Side-chain choices for a minibinder against UPF0235 protein NE0395

This site asks a binder to cover nonpolar side chains on loops while accommodating the charged and hydrogen-bonding groups beside them. The target is UPF0235 protein NE0395 from Betaproteobacteria, and the binder is a helical design of 94 residues. All structures here are computer models, and every effect on binding is predicted from them rather than measured.

Target sequence: MSWYSFGNDRSLLILKLYVQPGARQTEAVGICGEELKIKLAALPVDGKANRALTEFLAKRFNVPRKNITLKRGEQSRHKVVEVCQSSNGPEVLFSEMRAE

Starting binder: SKSLSDKIDDAFENLTKNVAKKAKKGDPRAERVLLLLERIWRIRSEASPEESEEILKKAKEYFRKEGFEDVFKEYMRIYRKKYGDYPDVDVDDQ

Here is the predicted structure of the unmutated complex.
């Protein structure tokens, strides 16, 4: 059920994501199983999709990109991402889930 | 543990990466294939996981019509190497 959790330190947010490249716009779409589905406006080449994802998350959580760590799934659509030192919680992605 | 849709998408990612490398080196055929792959990914981005087989059927037809049937054979080779035999895809090639 939970696509997110907190680490031992409440400043560490852990996200389980399902990423779909090739979209017109980067956006969170909805929850699918235990993952949040995110469409990315990038093809899955030359790290462009991973960069698009980290940039999107950094913006939504209002942190530098260095605070976004792709922990698992660098070569997979199923990703685990850590967000460090954000004053925002996972709710910032809820407000974007139905952007179209 | 991977679903069929995940395996299909993974093989398309691998194919796309290979084609993109050739296109980056200036191969004009690879550049045309990459444009077709971009369209397939766009269609896929609007689809659900359950539609993965339908998207694969469309991709096979696009490759055939544009003279890129060898590219679809390469996709199948990538899939088979990693996941074994692919279930039959009912695509009219005639």
């Amino acid at each position: 059920m939970s696509w997110y959790s907190f680490g031992n330190d409440r400043s560490l947010l852990i996200l389980k994501l399902y990423v779909q490249p090739g979209a017109r716009q980067t956006e969170a779409v909805g929850i699918c199983g235990e993952e949040l589905k995110i469409k990315l406006a990038a093809l899955p080449v030359d790290g462009k999709a991973n960069r698009a994802l980290t940039e999107f998350l950094a913006k939504r959580f209002n942190v530098p990109r260095k605070n976004i760590t792709l922990k698992r799934g660098e070569q997979s659509r199923h990703k685990v991402v850590e967000v460090c030192q954000s004053s925002n919680g996972p709710e910032v992605l809820f407000s974007e889930m139905r952007a179209e | 543990s991977k679903s069929l849709s995940d395996k299909i998408d993974d093989a398309f990612e691998n194919l796309t990466k290979n084609v993109a490398k050739k296109a980056k080196k200036g191969d004009p055929r690879a550049e045309r294939v990459l444009l077709l792959l971009e369209r397939i990914w766009r269609i896929r981005s609007e689809a659900s996981p359950e539609e993965s087989e339908e998207i694969l059927k469309k991709a096979k037809e696009y490759f055939r019509k544009e003279g890129f049937e060898d590219v679809f054979k390469e996709y199948m080779r990538i899939y088979r190497k990693k996941y074994g035999d692919y279930p039959d895809v009912d695509v009219d090639d005639q």

At the start, the binder's first helix meets target residues P44, V45, Q75 and R77, while its second lies against P21 through R24, L43 and P44. Each trial is made from, and compared with, the parent sequence, meaning the best design so far. Substitutions carry forward only where stated.

1. R44I replaces a helix 2 arginine that grazes target Q20. This is expected to hurt. The variant cannot be placed reliably on the target, and so faint an original contact does not explain why.

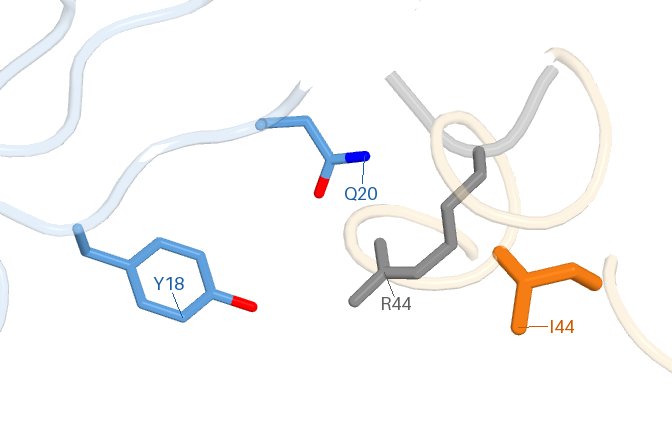
R44I laid onto the earlier pose, with the old side chain gray, the new one orange and target Y18 and Q20 blue. In every panel, a dashed line is a polar contact in that particular model; the description keeps to bonds found in a majority of the models.

2. T16D changes a helix 1 threonine that lightly brushes target P44 and V45. The prediction is that it hurts. No dependable binding arrangement emerges, perhaps because a carboxylate is costly to shield from water beside proline and valine.

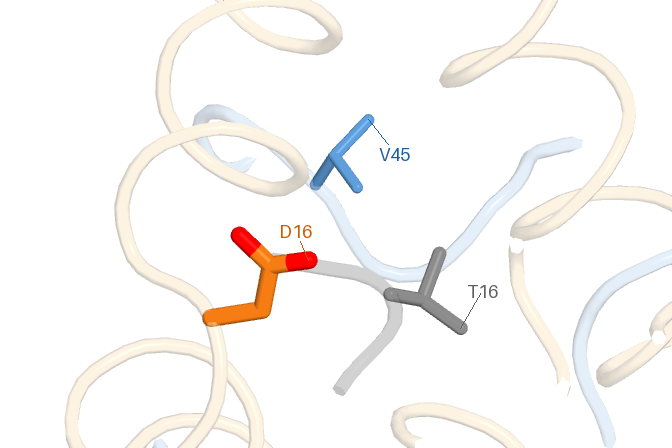
T16D laid onto the earlier pose, near target V45.

3. S45L substitutes leucine for the helix 2 serine resting against target A23. Leucine is expected to hurt here. Its contacts are uncertain, but a larger, branched side chain may not fit so close to the target loop.

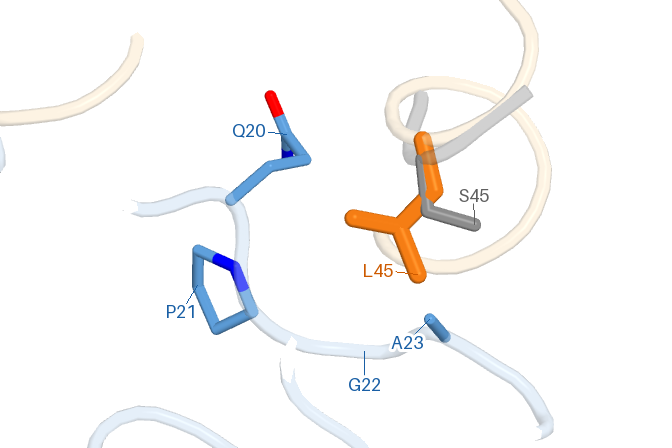
S45L overlaid on the earlier pose, with target Q20 through A23.

4. D9L and W41D come together. D9 in helix 1 skims target Y18, Q20 and R77, while W41 in helix 2 lies against target P21, L43 and P44. The pair is expected to hurt badly, and the binder's placement becomes uncertain. Trading a broad ring for a charge on that nonpolar patch is a plausible cause, although neither substitution is isolated.

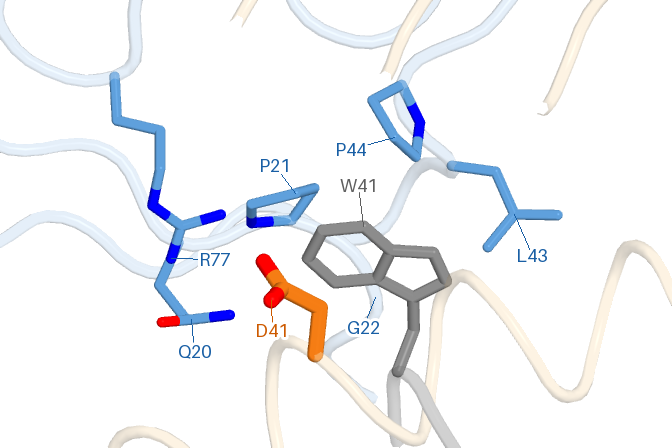
W41D overlaid on the earlier pose, among target residues including P21, L43 and P44.

5. D9W and R44Y alter marginal contacts, those of D9 with target Y18, Q20 and R77 and of R44 with Q20. Together they are expected to help greatly, and both enter the parent sequence. W9 only grazes target R77. Y44 hydrogen-bonds to target Y18 and R77, makes a backbone hydrogen bond with Q20, and rests against Q20, P21 and R77. Binder D6 and D10 also gain salt bridges to R77, and binder R42 reaches target A23. Fuller engagement of R77 may explain the gain, but neither substitution can take sole credit.

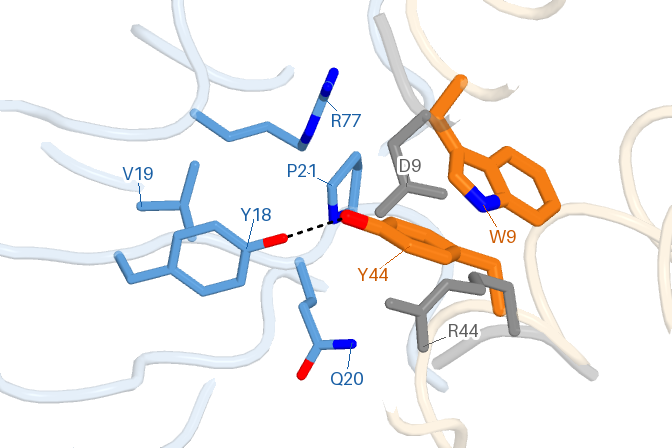
R44Y and D9W with target Y18, V19, Q20, P21 and R77.

6. D6Q neutralizes the helix 1 aspartate that holds target R77 through a salt bridge and a backbone hydrogen bond. It is expected to hurt severely. Glutamine merely brushes target R77 and H78, and binder K17 loses its hydrogen bond to target Q75. An amide probably cannot reproduce the charge and geometry that aspartate offers the arginine.

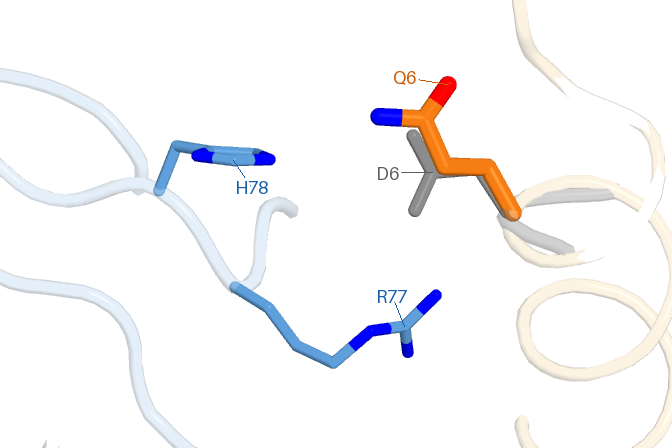
D6Q beside target R77 and H78.

7. A20E puts glutamate where a helix 1 alanine sits against target V45. The modelled effect is to hurt binding. E20 keeps that contact and forms a salt bridge with target K48, but also approaches target D46. Repulsion between the acids may outweigh the new pairing.

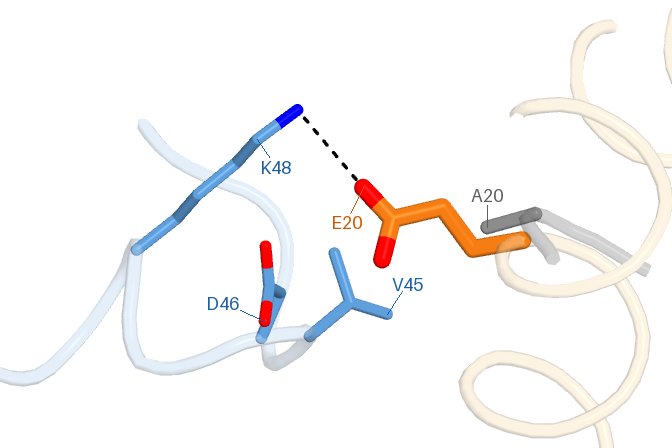
A20E with target V45, D46 and K48.

8. E46D shortens a helix 2 glutamate that forms a salt bridge with target K39. Predicted binding is essentially unchanged, so the parent sequence keeps E46. Aspartate makes the same bridge, suggesting that the flexible lysine accommodates either length.

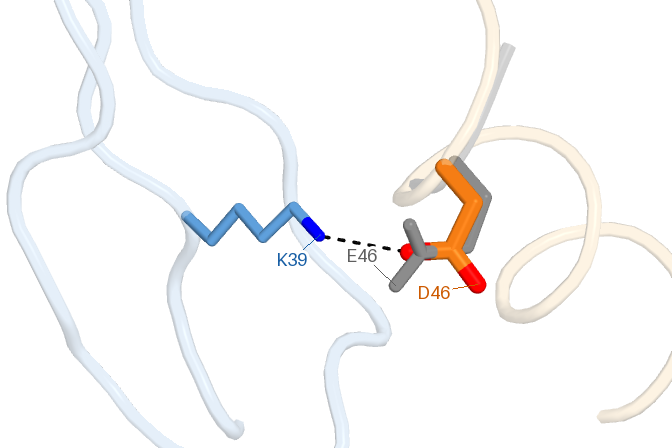
E46D beside target K39.

9. D6E and E13W change acids in helix 1. Both original residues form salt bridges with target R77; D6 adds a backbone hydrogen bond to it, and E13 leans on target P44. The combination is expected to hurt a great deal. The model gives no trustworthy placement, and while disturbed charge pairing around R77 is plausible, this trial cannot divide the blame.

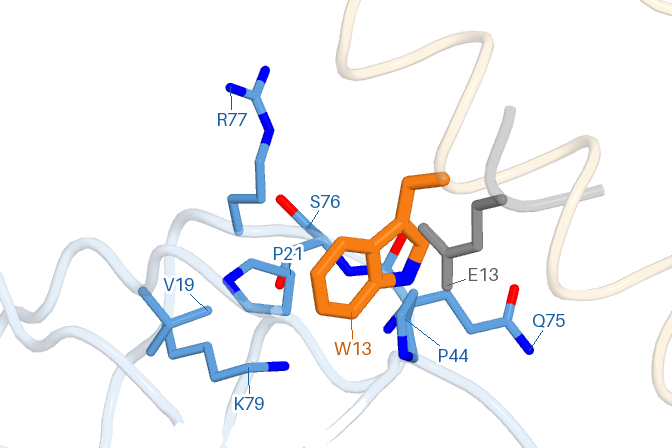
E13W among target residues including P21, P44, Q75 and R77.

10. S45F places an aromatic ring where serine now nestles against target G22 and A23. This is expected to hurt substantially, and no reliable pose results. Taken with S45L, it suggests that the helix runs too close to the target here to admit a bulky side chain.

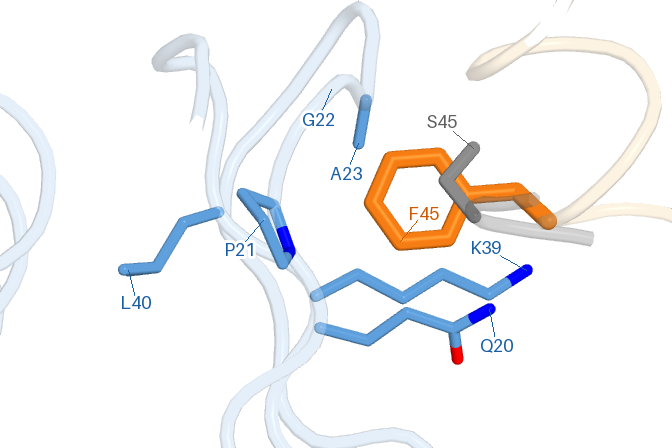
S45F with target Q20 through A23, K39 and L40.

11. A47L enlarges a binder loop residue that makes a backbone hydrogen bond with target Q20. The substitution is predicted to hurt. That bond survives, while the one between binder K17 and target Q75 disappears. The local contacts offer no clear explanation.

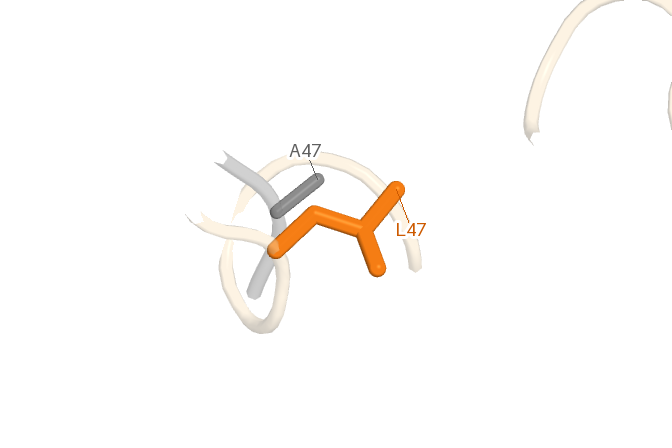
A47L, with no target residue close enough to be drawn.

12. D6E, now alone, lengthens the acid that has a salt bridge and backbone hydrogen bond with target R77. The extra methylene is expected to hurt. E6 finds no steady partner, and the binder loses the D10 bridge to target R77, the R42 contact with A23 and the Y44 hydrogen bond to Y18. Binder S45 does gain a backbone hydrogen bond with target K39. In this background, reach seems to matter as well as charge. The larger penalty in trial 9 suggests that E13W added harm there.

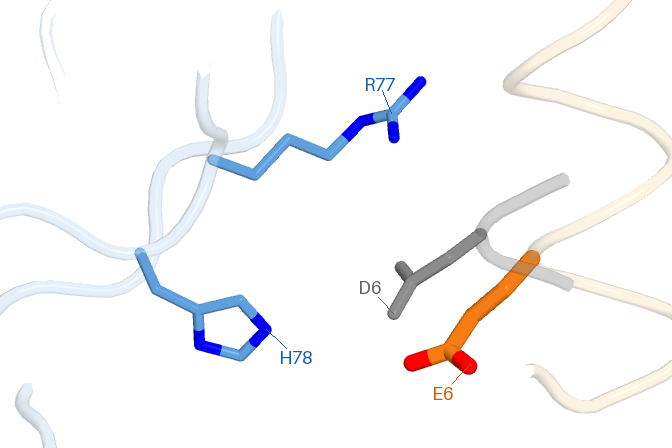
D6E beside target R77 and H78.

13. W9Q exchanges a tryptophan that only skims target R77 for a smaller, polar residue. Glutamine is expected to help, and it joins the parent sequence. Q9 hydrogen-bonds to target Q20 and lies along R77, while binder S45 gains a backbone hydrogen bond with target K39. Meanwhile, binder Y44 gives up its hydrogen bonds to target Y18 and Q20 and its close packing against Q20. A slim amide probably suits this polar spot better than an indole.

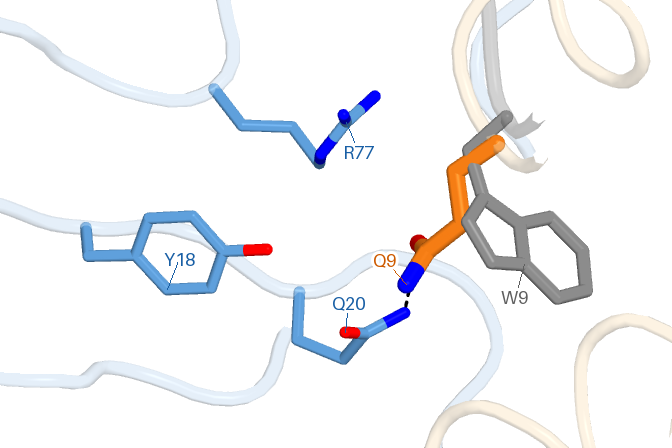
W9Q with target Y18, Q20 and R77.

14. D6E is tried with Q9 present. Here D6 has its salt bridge and backbone hydrogen bond with target R77, plus a hydrogen bond to target H78. The expected effect is about neutral, and D6 stays. E6 loses the bridge but keeps the hydrogen bonds and settles against H78. Staying engaged with the target may be why glutamate is tolerated here, unlike in trial 12.

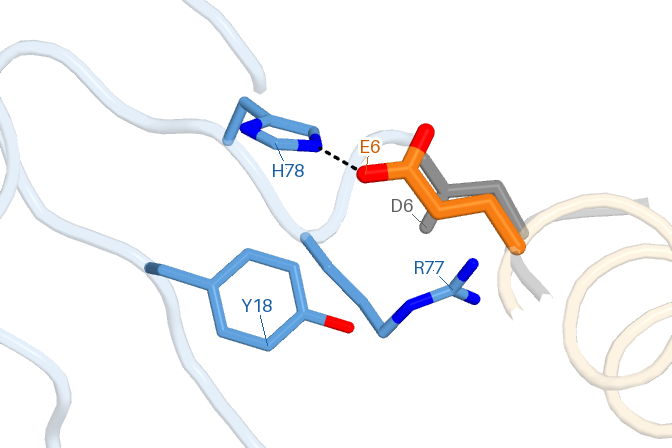
D6E with target Y18, R77 and H78.

15. W41S removes the ring that covers target P21, L43 and P44. On its own, this is expected to hurt greatly, and the binder has no well-defined pose. Serine presumably leaves the nonpolar patch uncovered, which also fits the result of trial 4.

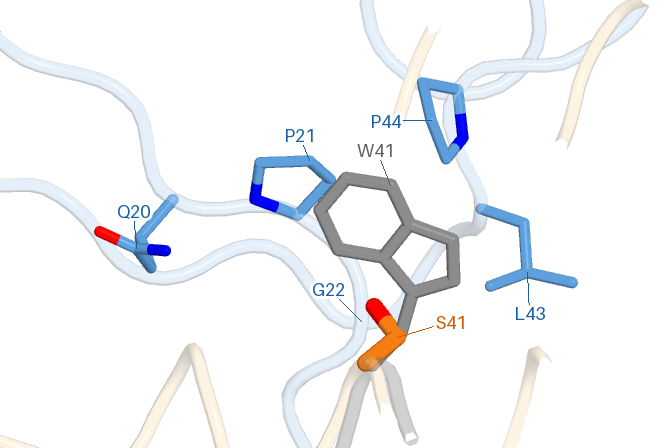
W41S facing target residues including P21, L43 and P44.

16. W41Q and R42K change neighbors in helix 2. W41 covers target P21, L43 and P44, while R42 hydrogen-bonds to the backbone of target G22 and rests on A23 and R24. The prediction is that they hurt severely, and the new contacts cannot be assigned with confidence. Given trial 15, losing the ring could be enough, so the effect of R42K remains unknown.

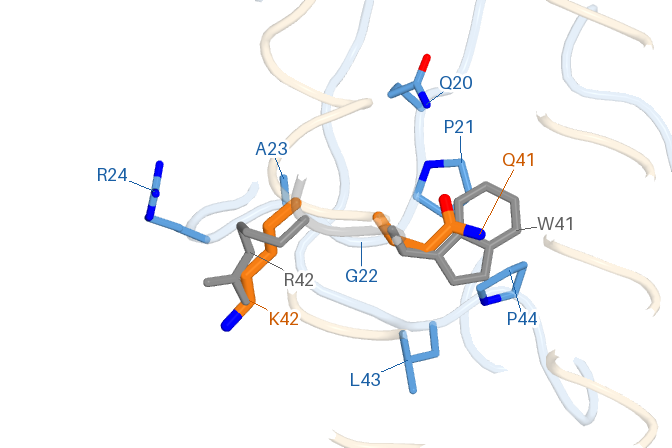
W41Q and R42K with target Q20 through R24, L43 and P44.

17. E13Y replaces the glutamate that leans on target P44 and pairs with R77. Tyrosine is expected to hurt. It contacts target P21, P44, S76 and R77, but cannot keep the salt bridge. Binder T16 shifts from target V45 to P44, and binder K24 and L34 reach target D46 and V45, respectively. Binder W41 loses target P44, and binder R42 loses A23. The added packing apparently fails to repay the lost charge pair and disturbed neighbors.

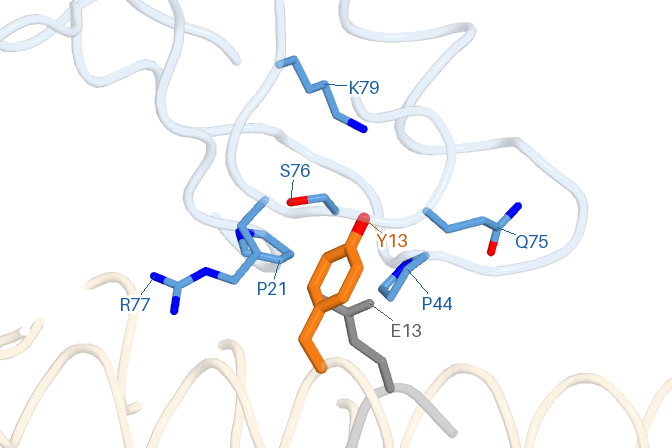
E13Y among target residues including P21, P44, S76 and R77.

18. Y44I replaces a tyrosine that by now only grazes target Q20. This is expected to help, and isoleucine is kept. I44 also touches Q20 only lightly, but binder S45 now rests against that residue, while binder K17 loses its hydrogen bond to target Q75. Isoleucine was predicted to hurt in trial 1, so its value seems to depend on context. It may let helix 2 settle better once Q9 engages target Q20.

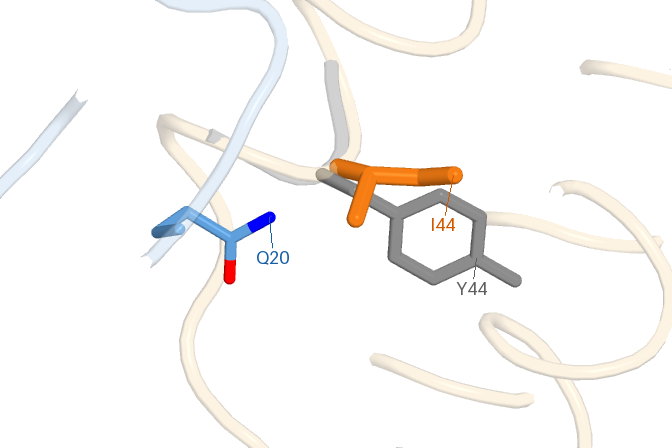
Y44I beside target Q20.

The best design overall is the variant from trial 18: SKSLSDKIQDAFENLTKNVAKKAKKGDPRAERVLLLLERIWRIISEASPEESEEILKKAKEYFRKEGFEDVFKEYMRIYRKKYGDYPDVDVDDQ

It differs from the start by D9Q and R44I, has a confidently modelled interface, and is predicted to bind far better. Only position 9 separates it from the trial 1 variant, so with I44 present the predictions clearly prefer glutamine there to aspartate.

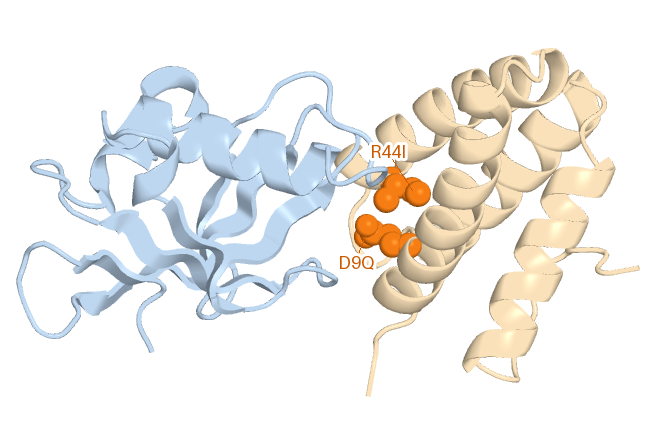
The final complex, with the target pale blue, the binder pale orange and side chains that differ from the start as orange spheres.

For this target, the predictions favor tryptophan at binder position 41, covering target P21, L43 and P44. They also favor acids around target R77, supplied by binder D6, D10 and E13, with aspartate the more dependable choice at position 6. Glutamine at position 9 links target Q20 and R77, and isoleucine at 44 is favored in its company. Binder T16, K17 and A20 cover target V45, while E38 meets target L43 and R42 meets A23 and R24, although D10, K17, E38 and R42 are never varied alone.

The predictions argue against small or polar replacements for W41, bulk in place of the small serine at 45, acids at 16 or 20, glutamine at 6, aromatics at 13 and leucine at 47. Preferences at binder positions 6 and 44 appear to depend on the residue at 9, so these positions are best evaluated together.